# Nanobody swaps against a Thiotrichales toxin

Target, a toxin from Thiotrichales (possibly one domain of it): MPQYSLSPLALEDIKDIWRYGAATWGLVKTEQYGEKLLDAFDFLAENPNAGQPIDHIRVGYKRHSVGSHLIFYRLGMFACVEVIRILHQSMDSERHLQDR

Starting nanobody, numbered sequentially along the chain: QVQLVESGGGSVQAGGSLRLSCAASGQTSNIATLGWFRQAPGKEREGVAALVRKINFAYYADSVKGRFTVSLDNAKNTVYLQMNSLKPEDTALYYCAARTPRRDSSGRIVRYRYWGQGTQVTVSA

Predicted starting complex, target first:
């Protein structure tokens, strides 16, 4: 039963997606989209090499597309998937993945 | 199987407060989301608020944001809806509902599978 963790920034990213969706689409459609993201975390925990490596941006990171968002993650200690950020596909990922 | 029982409904004057409770029993460990819905006479049922258990995050319809708060007591498997600054337009039958994770490959529609009987909230001017 592989597990994953969400970084503090990733947790806020997903909450912001829920808040935006609730204001824009209503609760039910927002839940449908948000659960798609949560299901993707479980998928990556079970299949940690499924994402595309993005070593040219950040060594050791991988990216996985879900809907209109990109999940950025890495393998942490004990092969646990660590979700680092969840960014809209239109955002500059290099800028948002920098250590700041 | 999950059973949901609402309580805490009643009558209150505008500006008042009520707290609804929803006690969950049965196979509650599989609940992904606990939601509150309401239906006024002659209107479609609408989502009011929901709590995503995996990330302990509550979100709200715009019409109640800032006035209503969802919280969860995991020890009692009970979700609460604190309703403050109540308005006559909040008058409705309020339902607690629960969604479990999908298990089959066919469905892509989020559906609340378990529903309580509803508790009436009446707000007089």
């Amino acid at each position: 039963m592989p597990q994953y963790s969400l970084s503090p920034l990733a947790l806020e990213d997903i909450k912001d997606i829920w808040r935006y969706g609730a204001a824009t689409w209503g609760l039910v459609k927002t839940e449908q989209y948000g659960e798609k993201l949560l299901d993707a975390f479980d998928f990556l925990a079970e299949n940690p090499n499924a994402g595309q490596p993005i070593d040219h941006i950040r060594v050791g990171y991988k990216r996985h597309s879900v809907g209109s968002h990109l999940i950025f993650y890495r393998l942490g200690m004990f092969a646990c998937v660590e979700v680092i950020r969840i960014l809209h596909q239109s955002m500059d990922s290099e800028r948002h993945l920098q250590d700041r | 199987q999950v059973q949901l029982v609402e309580s805490g409904g009643g009558s209150v004057q505008a500006g008042g407060s009520l707290r609804l409770s929803c006690a969950a029993s049965g196979q509650t460990s599989n609940i992904a989301t606990l939601g509150w819905f309401r239906q006024a006479p002659g209107k479609e049922r609408e989502g009011v608020a929901a709590l995503v258990r995996k990330i302990n995050f509550a979100y709200y319809a715009d019409s109640v944001k800032g006035r209503f708060t969802v919280s969860l007591d995991n020890a009692k498997n009970t979700v609460y809806l604190q309703m403050n600054s109540l308005k006559p337009e909040d008058t409705a039958l309020y339902y607690c509902a629960a969604r479990t994770p999908r298990r089959d490959s066919s469905g892509r529609i989020v559906r609340y599978r378990y529903w309580g009987q509803g508790t009436q909230v009446t707000v007089s001017a």

All structures here were predicted, and each outcome was computed from the modelled interface rather than measured.

## I to V at position 55

Swapping I to V at position 55, in the binder's CDR2, made the modelled interface deteriorate sharply. I55 had rested against target L11 and W18, but the variant could not be placed reliably. Valine is one carbon shorter and may have underfilled this hydrophobic spot. The starting sequence remained the working design.

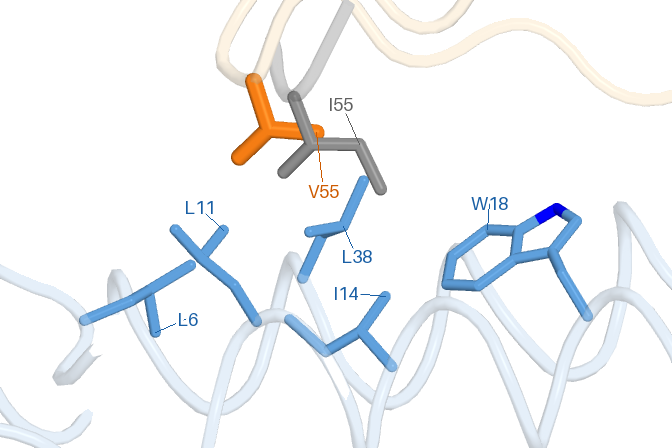
I to V at position 55, with the old side chain gray, the new one orange and target residues, including L11 and W18, blue. In every panel, a dashed line is a polar contact in that particular model; only those that persist from model to model count as bonds in the text.

## P to R at position 101 and R to Y at position 111

Together, P to R at position 101 and R to Y at position 111 left the modelled interaction essentially unchanged. Neither CDR3 position had made steady contact. Now R101 formed salt bridges with target E35, D39 and D42, and Y111 touched target V28. Binder Y59 and V110 lost contacts, perhaps offsetting these additions. Neither swap was kept.

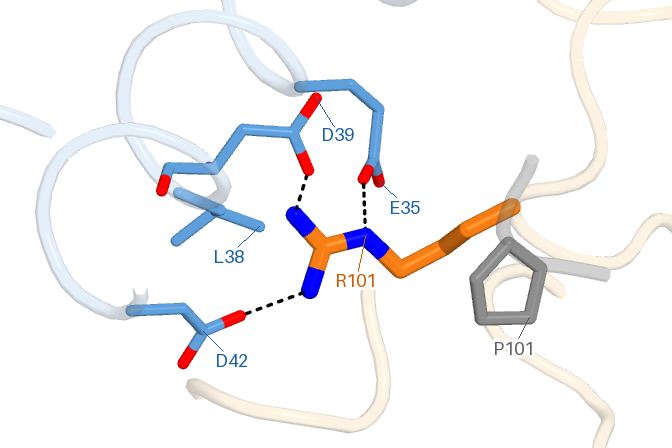
P to R at position 101, with target E35, L38, D39 and D42.

## K to S at position 54

K to S at position 54 brought a predicted loss. The CDR2 lysine had lain against target Y4 and formed a salt bridge with target D42. The variant's placement was uncertain, but serine presumably lacked the reach and charge for those roles.

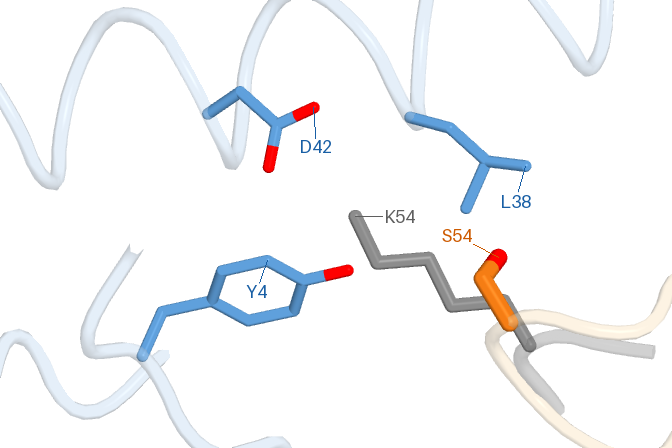
K to S at position 54, with target Y4, L38 and D42.

## T to Y at position 33 and V to R at position 110

The modelled interaction got weaker with T to Y at position 33 and V to R at position 110. T33, in CDR1, had hydrogen-bonded to target E31, while V110, in CDR3, had touched target E31 and Q32. No dependable binding arrangement emerged. The larger side chains may have crowded this region, though neither swap could be blamed individually.

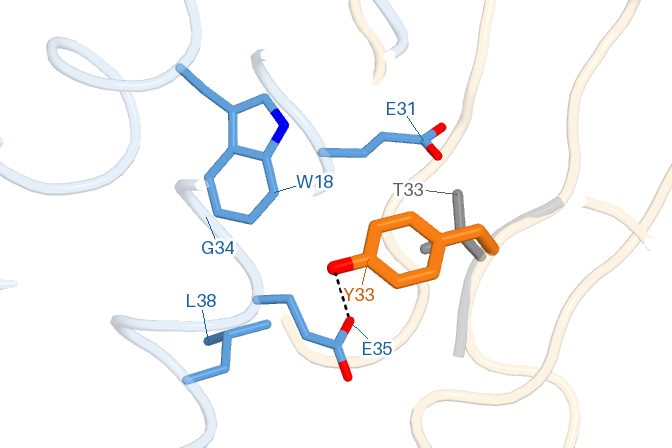
T to Y at position 33, with target W18, E31 and E35.

## F to V at position 57

F to V at position 57 produced a large predicted loss. The CDR2 ring had lain across target K15, W18 and R19, and the variant had no trustworthy placement. Valine, though hydrophobic, was probably too small to cover that stretch of helix.

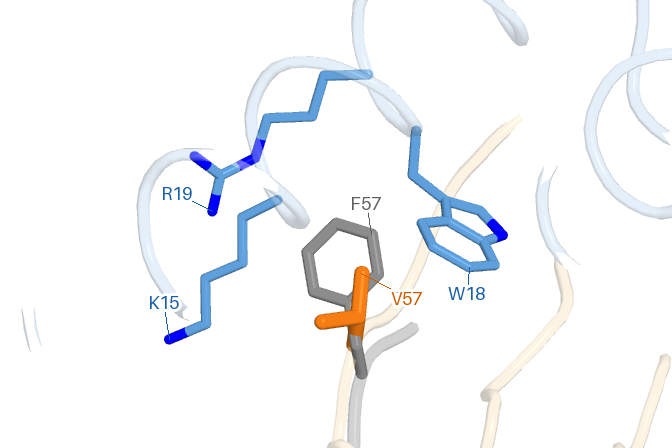
F to V at position 57, with target K15, W18 and R19.

## Y to E at position 112

With Y to E at position 112, the modelled interface improved greatly. Y112, in CDR3, had packed against and hydrogen-bonded to target E31, whereas the glutamate made no steady contact. Elsewhere, binder R103 gained a salt bridge to target E46, and R111 gained one to target E35. Binder T33 let go of target E31, and Y59 lost its hydrogen bond to the backbone of target L27.

The benefit therefore seemed indirect: the loop may have resettled with its arginines better aligned to the target's acidic residues. This variant became the working design.

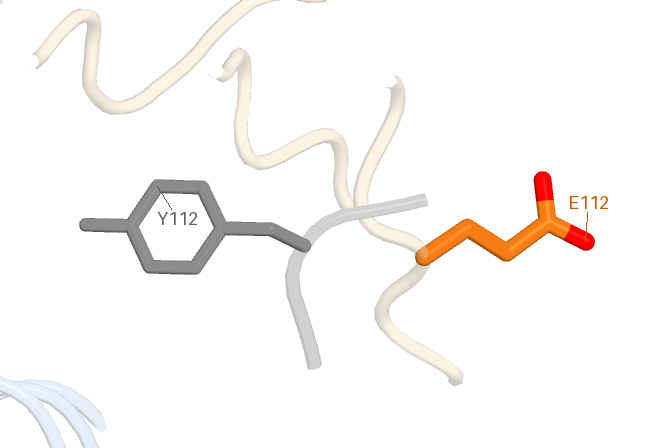
Y to E at position 112, with the old binder overlaid on the new pose and no target residue near enough to draw.

## F to Y at position 57

Changing F to Y at position 57 weakened the modelled interaction. Tyrosine still touched target K15 and W18 but no longer R19. Its added hydroxyl may have nudged the ring aside.

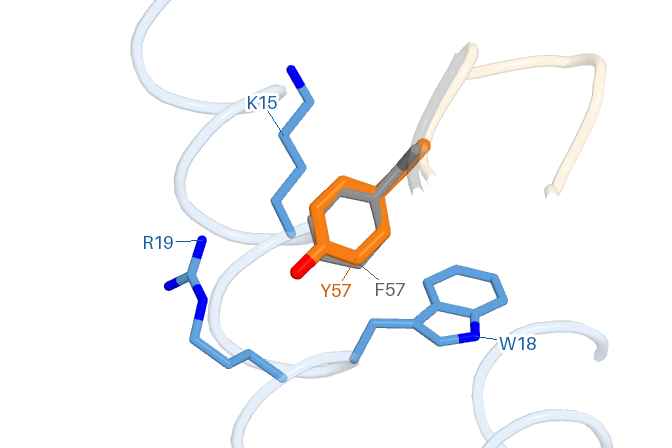
F to Y at position 57, with target K15, W18 and R19.

## R to K at position 99

The modelled interface deteriorated after R to K at position 99, in CDR3. Lysine preserved the salt bridges to target E31 and E35, while its packing shifted from E31 to E35. These similar contacts did not clearly explain the loss, though arginine's broad, flat tip may span two carboxylates better.

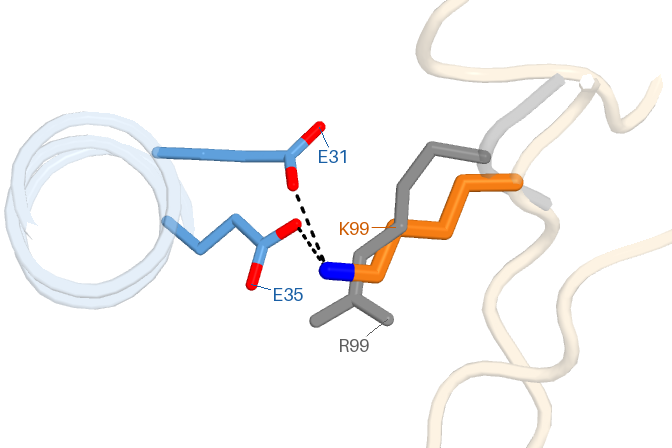
R to K at position 99, with target E31 and E35.

## R to I at position 99

R to I at position 99 made the modelled interaction much weaker. Isoleucine still touched target E31 but formed neither salt bridge. Alongside the lysine variant, this suggested that charge mattered most here, with arginine's shape adding something further.

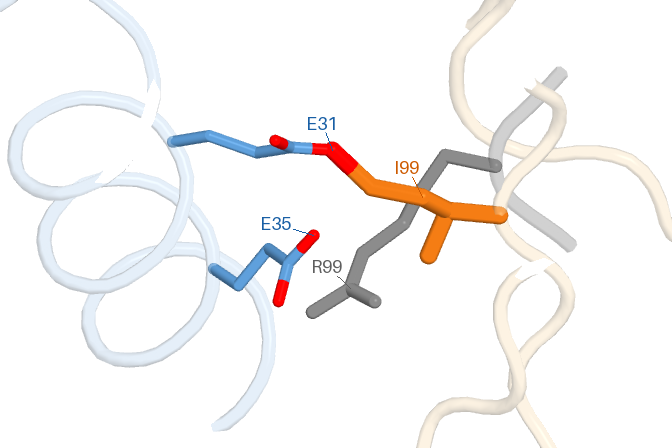
R to I at position 99, with target E31 and E35.

## R to S at position 113

A predicted loss followed R to S at position 113. In the working design, this CDR3 arginine formed a salt bridge with target E31. Short, neutral serine made no steady contact, so the missing charge pair was the likely cause.

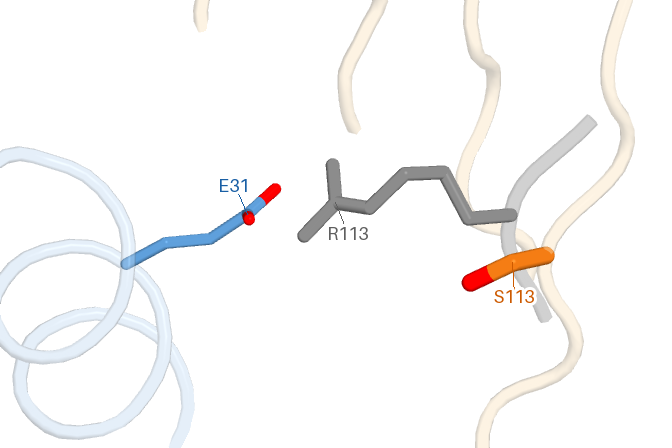
R to S at position 113, with target E31.

## P to R at position 101 and R to H at position 111

Combining P to R at position 101 with R to H at position 111 gave a predicted gain. Where proline had made no steady contact, R101 formed salt bridges with target D39 and D42. H111 gave up the arginine's salt bridges to target E35 and D39, but stayed against E35 and hydrogen-bonded to D39. Binder K54 lost a hydrogen bond to target Y4.

The pair may have covered the acidic helix more evenly, although neither swap was tested alone. Both entered the working design.

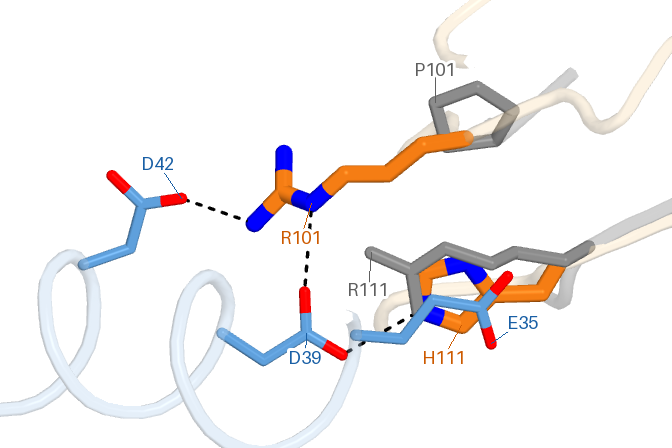
P to R at position 101 and R to H at position 111, with target E35, D39 and D42.

## Y to F at position 59

Y to F at position 59, in CDR2, made no appreciable difference to the modelled interface. Both rings touched target W18, L27 and T30, suggesting that the hydroxyl was dispensable, even though binder R99 lost its salt bridge to target E31. The working design kept tyrosine.

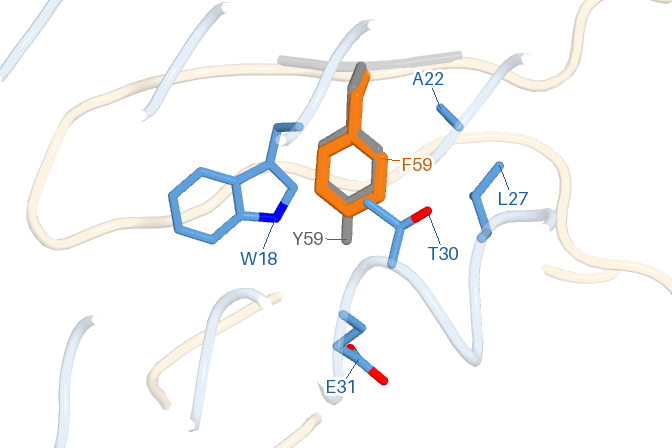
Y to F at position 59, with target W18, L27 and T30.

## I to T at position 109

The modelled interaction held steady with I to T at position 109. The CDR3 isoleucine had leaned on target D39, which threonine only grazed. A hydrophobic contact with an acidic side chain probably contributed little. The swap was not adopted.

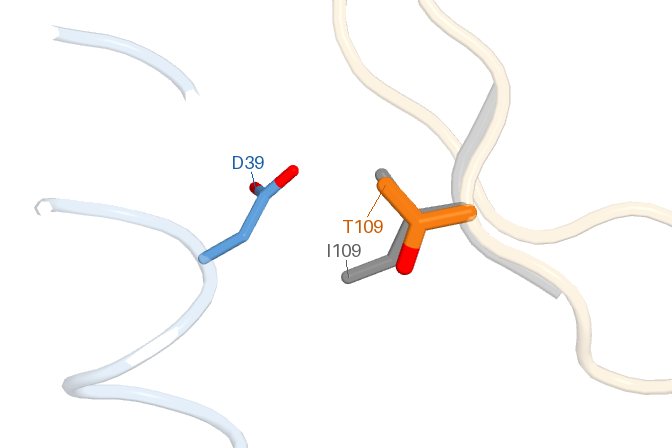
I to T at position 109, with target D39.

## R to Y at position 103

R to Y at position 103 yielded neither a predicted gain nor a loss. The salt bridge to target E46 vanished, and tyrosine merely brushed target D42. That bridge, at the end of the acidic stretch, was apparently expendable, but arginine stayed in the working design.

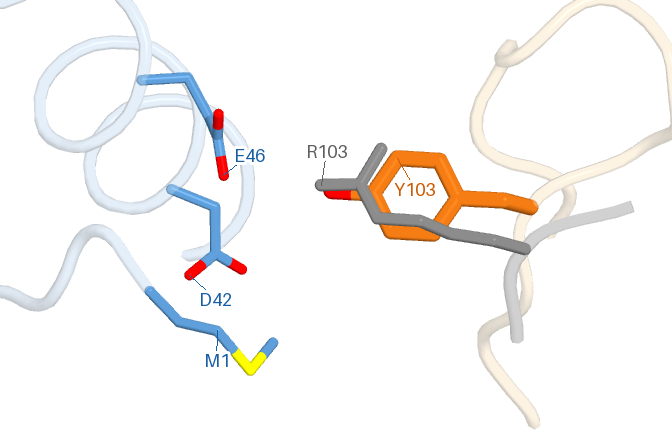
R to Y at position 103, with target D42 and E46.

## F to Y at position 57, revisited

In the updated working design, F to Y at position 57 left the modelled interface about level and was not kept. Tyrosine again held target K15 and W18 while missing R19. These contacts did not explain why the same swap had been costly earlier.

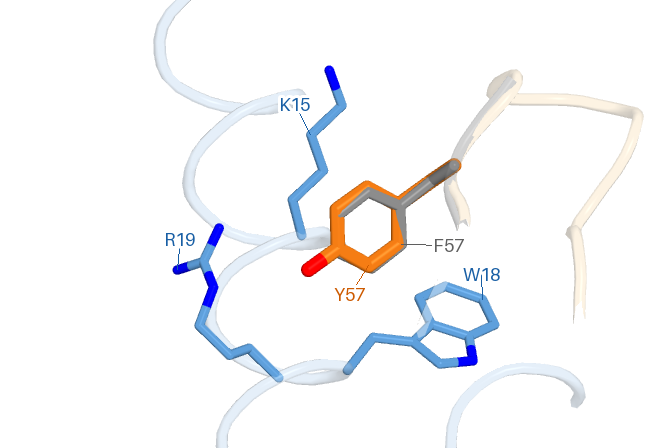
F to Y at position 57, with target K15, W18 and R19.

## Y to M at position 59

Swapping Y to M at position 59 caused a predicted loss. Methionine touched target W18 and A22 but left L27 and T30. Binder R99 lost its bridge to target E31, as it had harmlessly with phenylalanine, so the missing ring was the likelier cause.

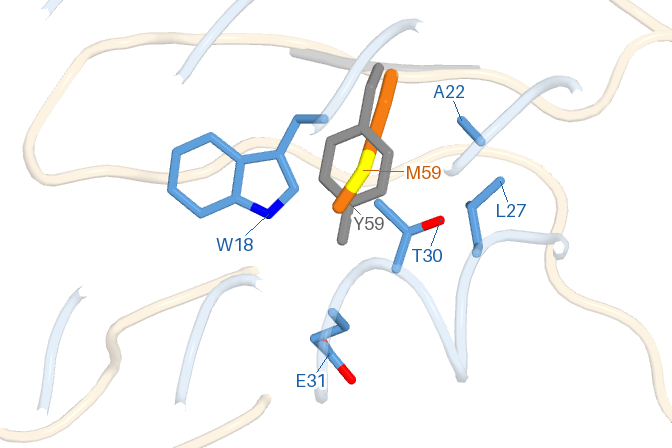
Y to M at position 59, with target W18, A22, L27 and T30.

## Y to Q at position 59 and I to T at position 109

With Y to Q at position 59 and I to T at position 109, the modelled interface deteriorated markedly. Q59 retained only target W18, T109 grazed target D39, and binder R99 again lost its bridge to target E31. Since the threonine swap alone had been neutral, the loss probably came from polar glutamine replacing the ring.

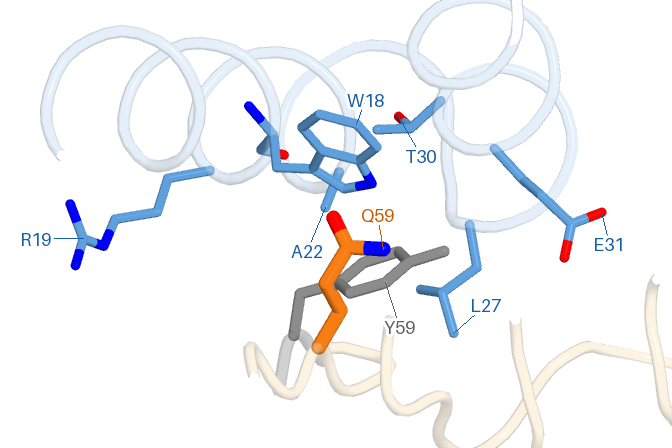
Y to Q at position 59, with target W18, L27 and T30.

## F to Q at position 57

F to Q at position 57 left the modelled interaction far weaker. Glutamine touched target K15 but lost W18 and R19. Binder I55 picked up target I14, while R99 lost its bridge to target E31. As with valine, the site appeared to need an aromatic face.

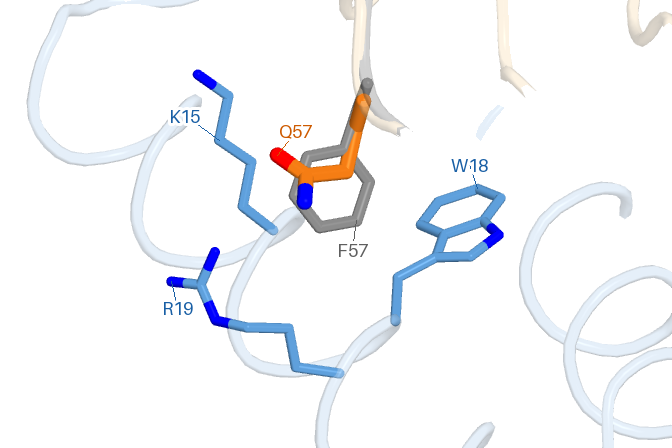
F to Q at position 57, with target K15, W18 and R19.

## The final design

The best design carried Y to E at position 112, P to R at position 101 and R to H at position 111. Its interface was confidently predicted and represented a large predicted gain over the start.

Final sequence: QVQLVESGGGSVQAGGSLRLSCAASGQTSNIATLGWFRQAPGKEREGVAALVRKINFAYYADSVKGRFTVSLDNAKNTVYLQMNSLKPEDTALYYCAARTRRRDSSGRIVHERYWGQGTQVTVSA

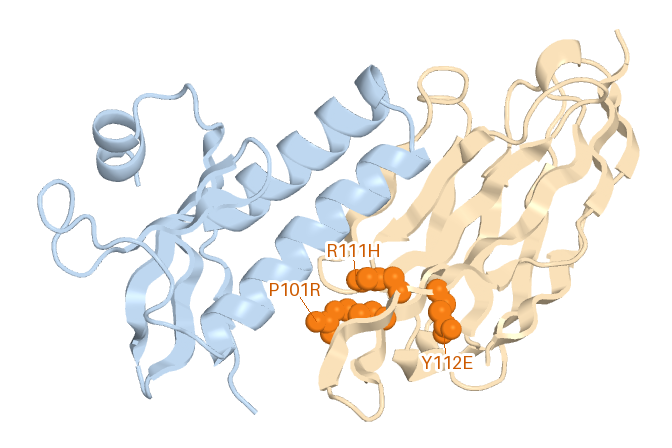
The final complex, with the target pale blue, the binder pale orange and the side chains that differ from the start as orange spheres.

## What this target wants from a binder

Around target W18, the predictions favored hydrophobic coverage from CDR2: isoleucine at binder position 55, phenylalanine at 57 and either tyrosine or phenylalanine at 59. Shortening I55 or replacing either ring with a non-aromatic side chain brought predicted losses. Long, positive K54, beside target Y4, was preferred to serine in the starting design.

Along target E31, E35, D39 and D42, the predictions favored positive and hydrogen-bonding side chains from CDR3: arginine at binder positions 99 and 113, and R101 paired with H111. Position 112 did better with glutamate than tyrosine, apparently indirectly, while 103 and 109 each tolerated a swap. The models argued against removing the charges facing target E31, or substituting even lysine for binder R99.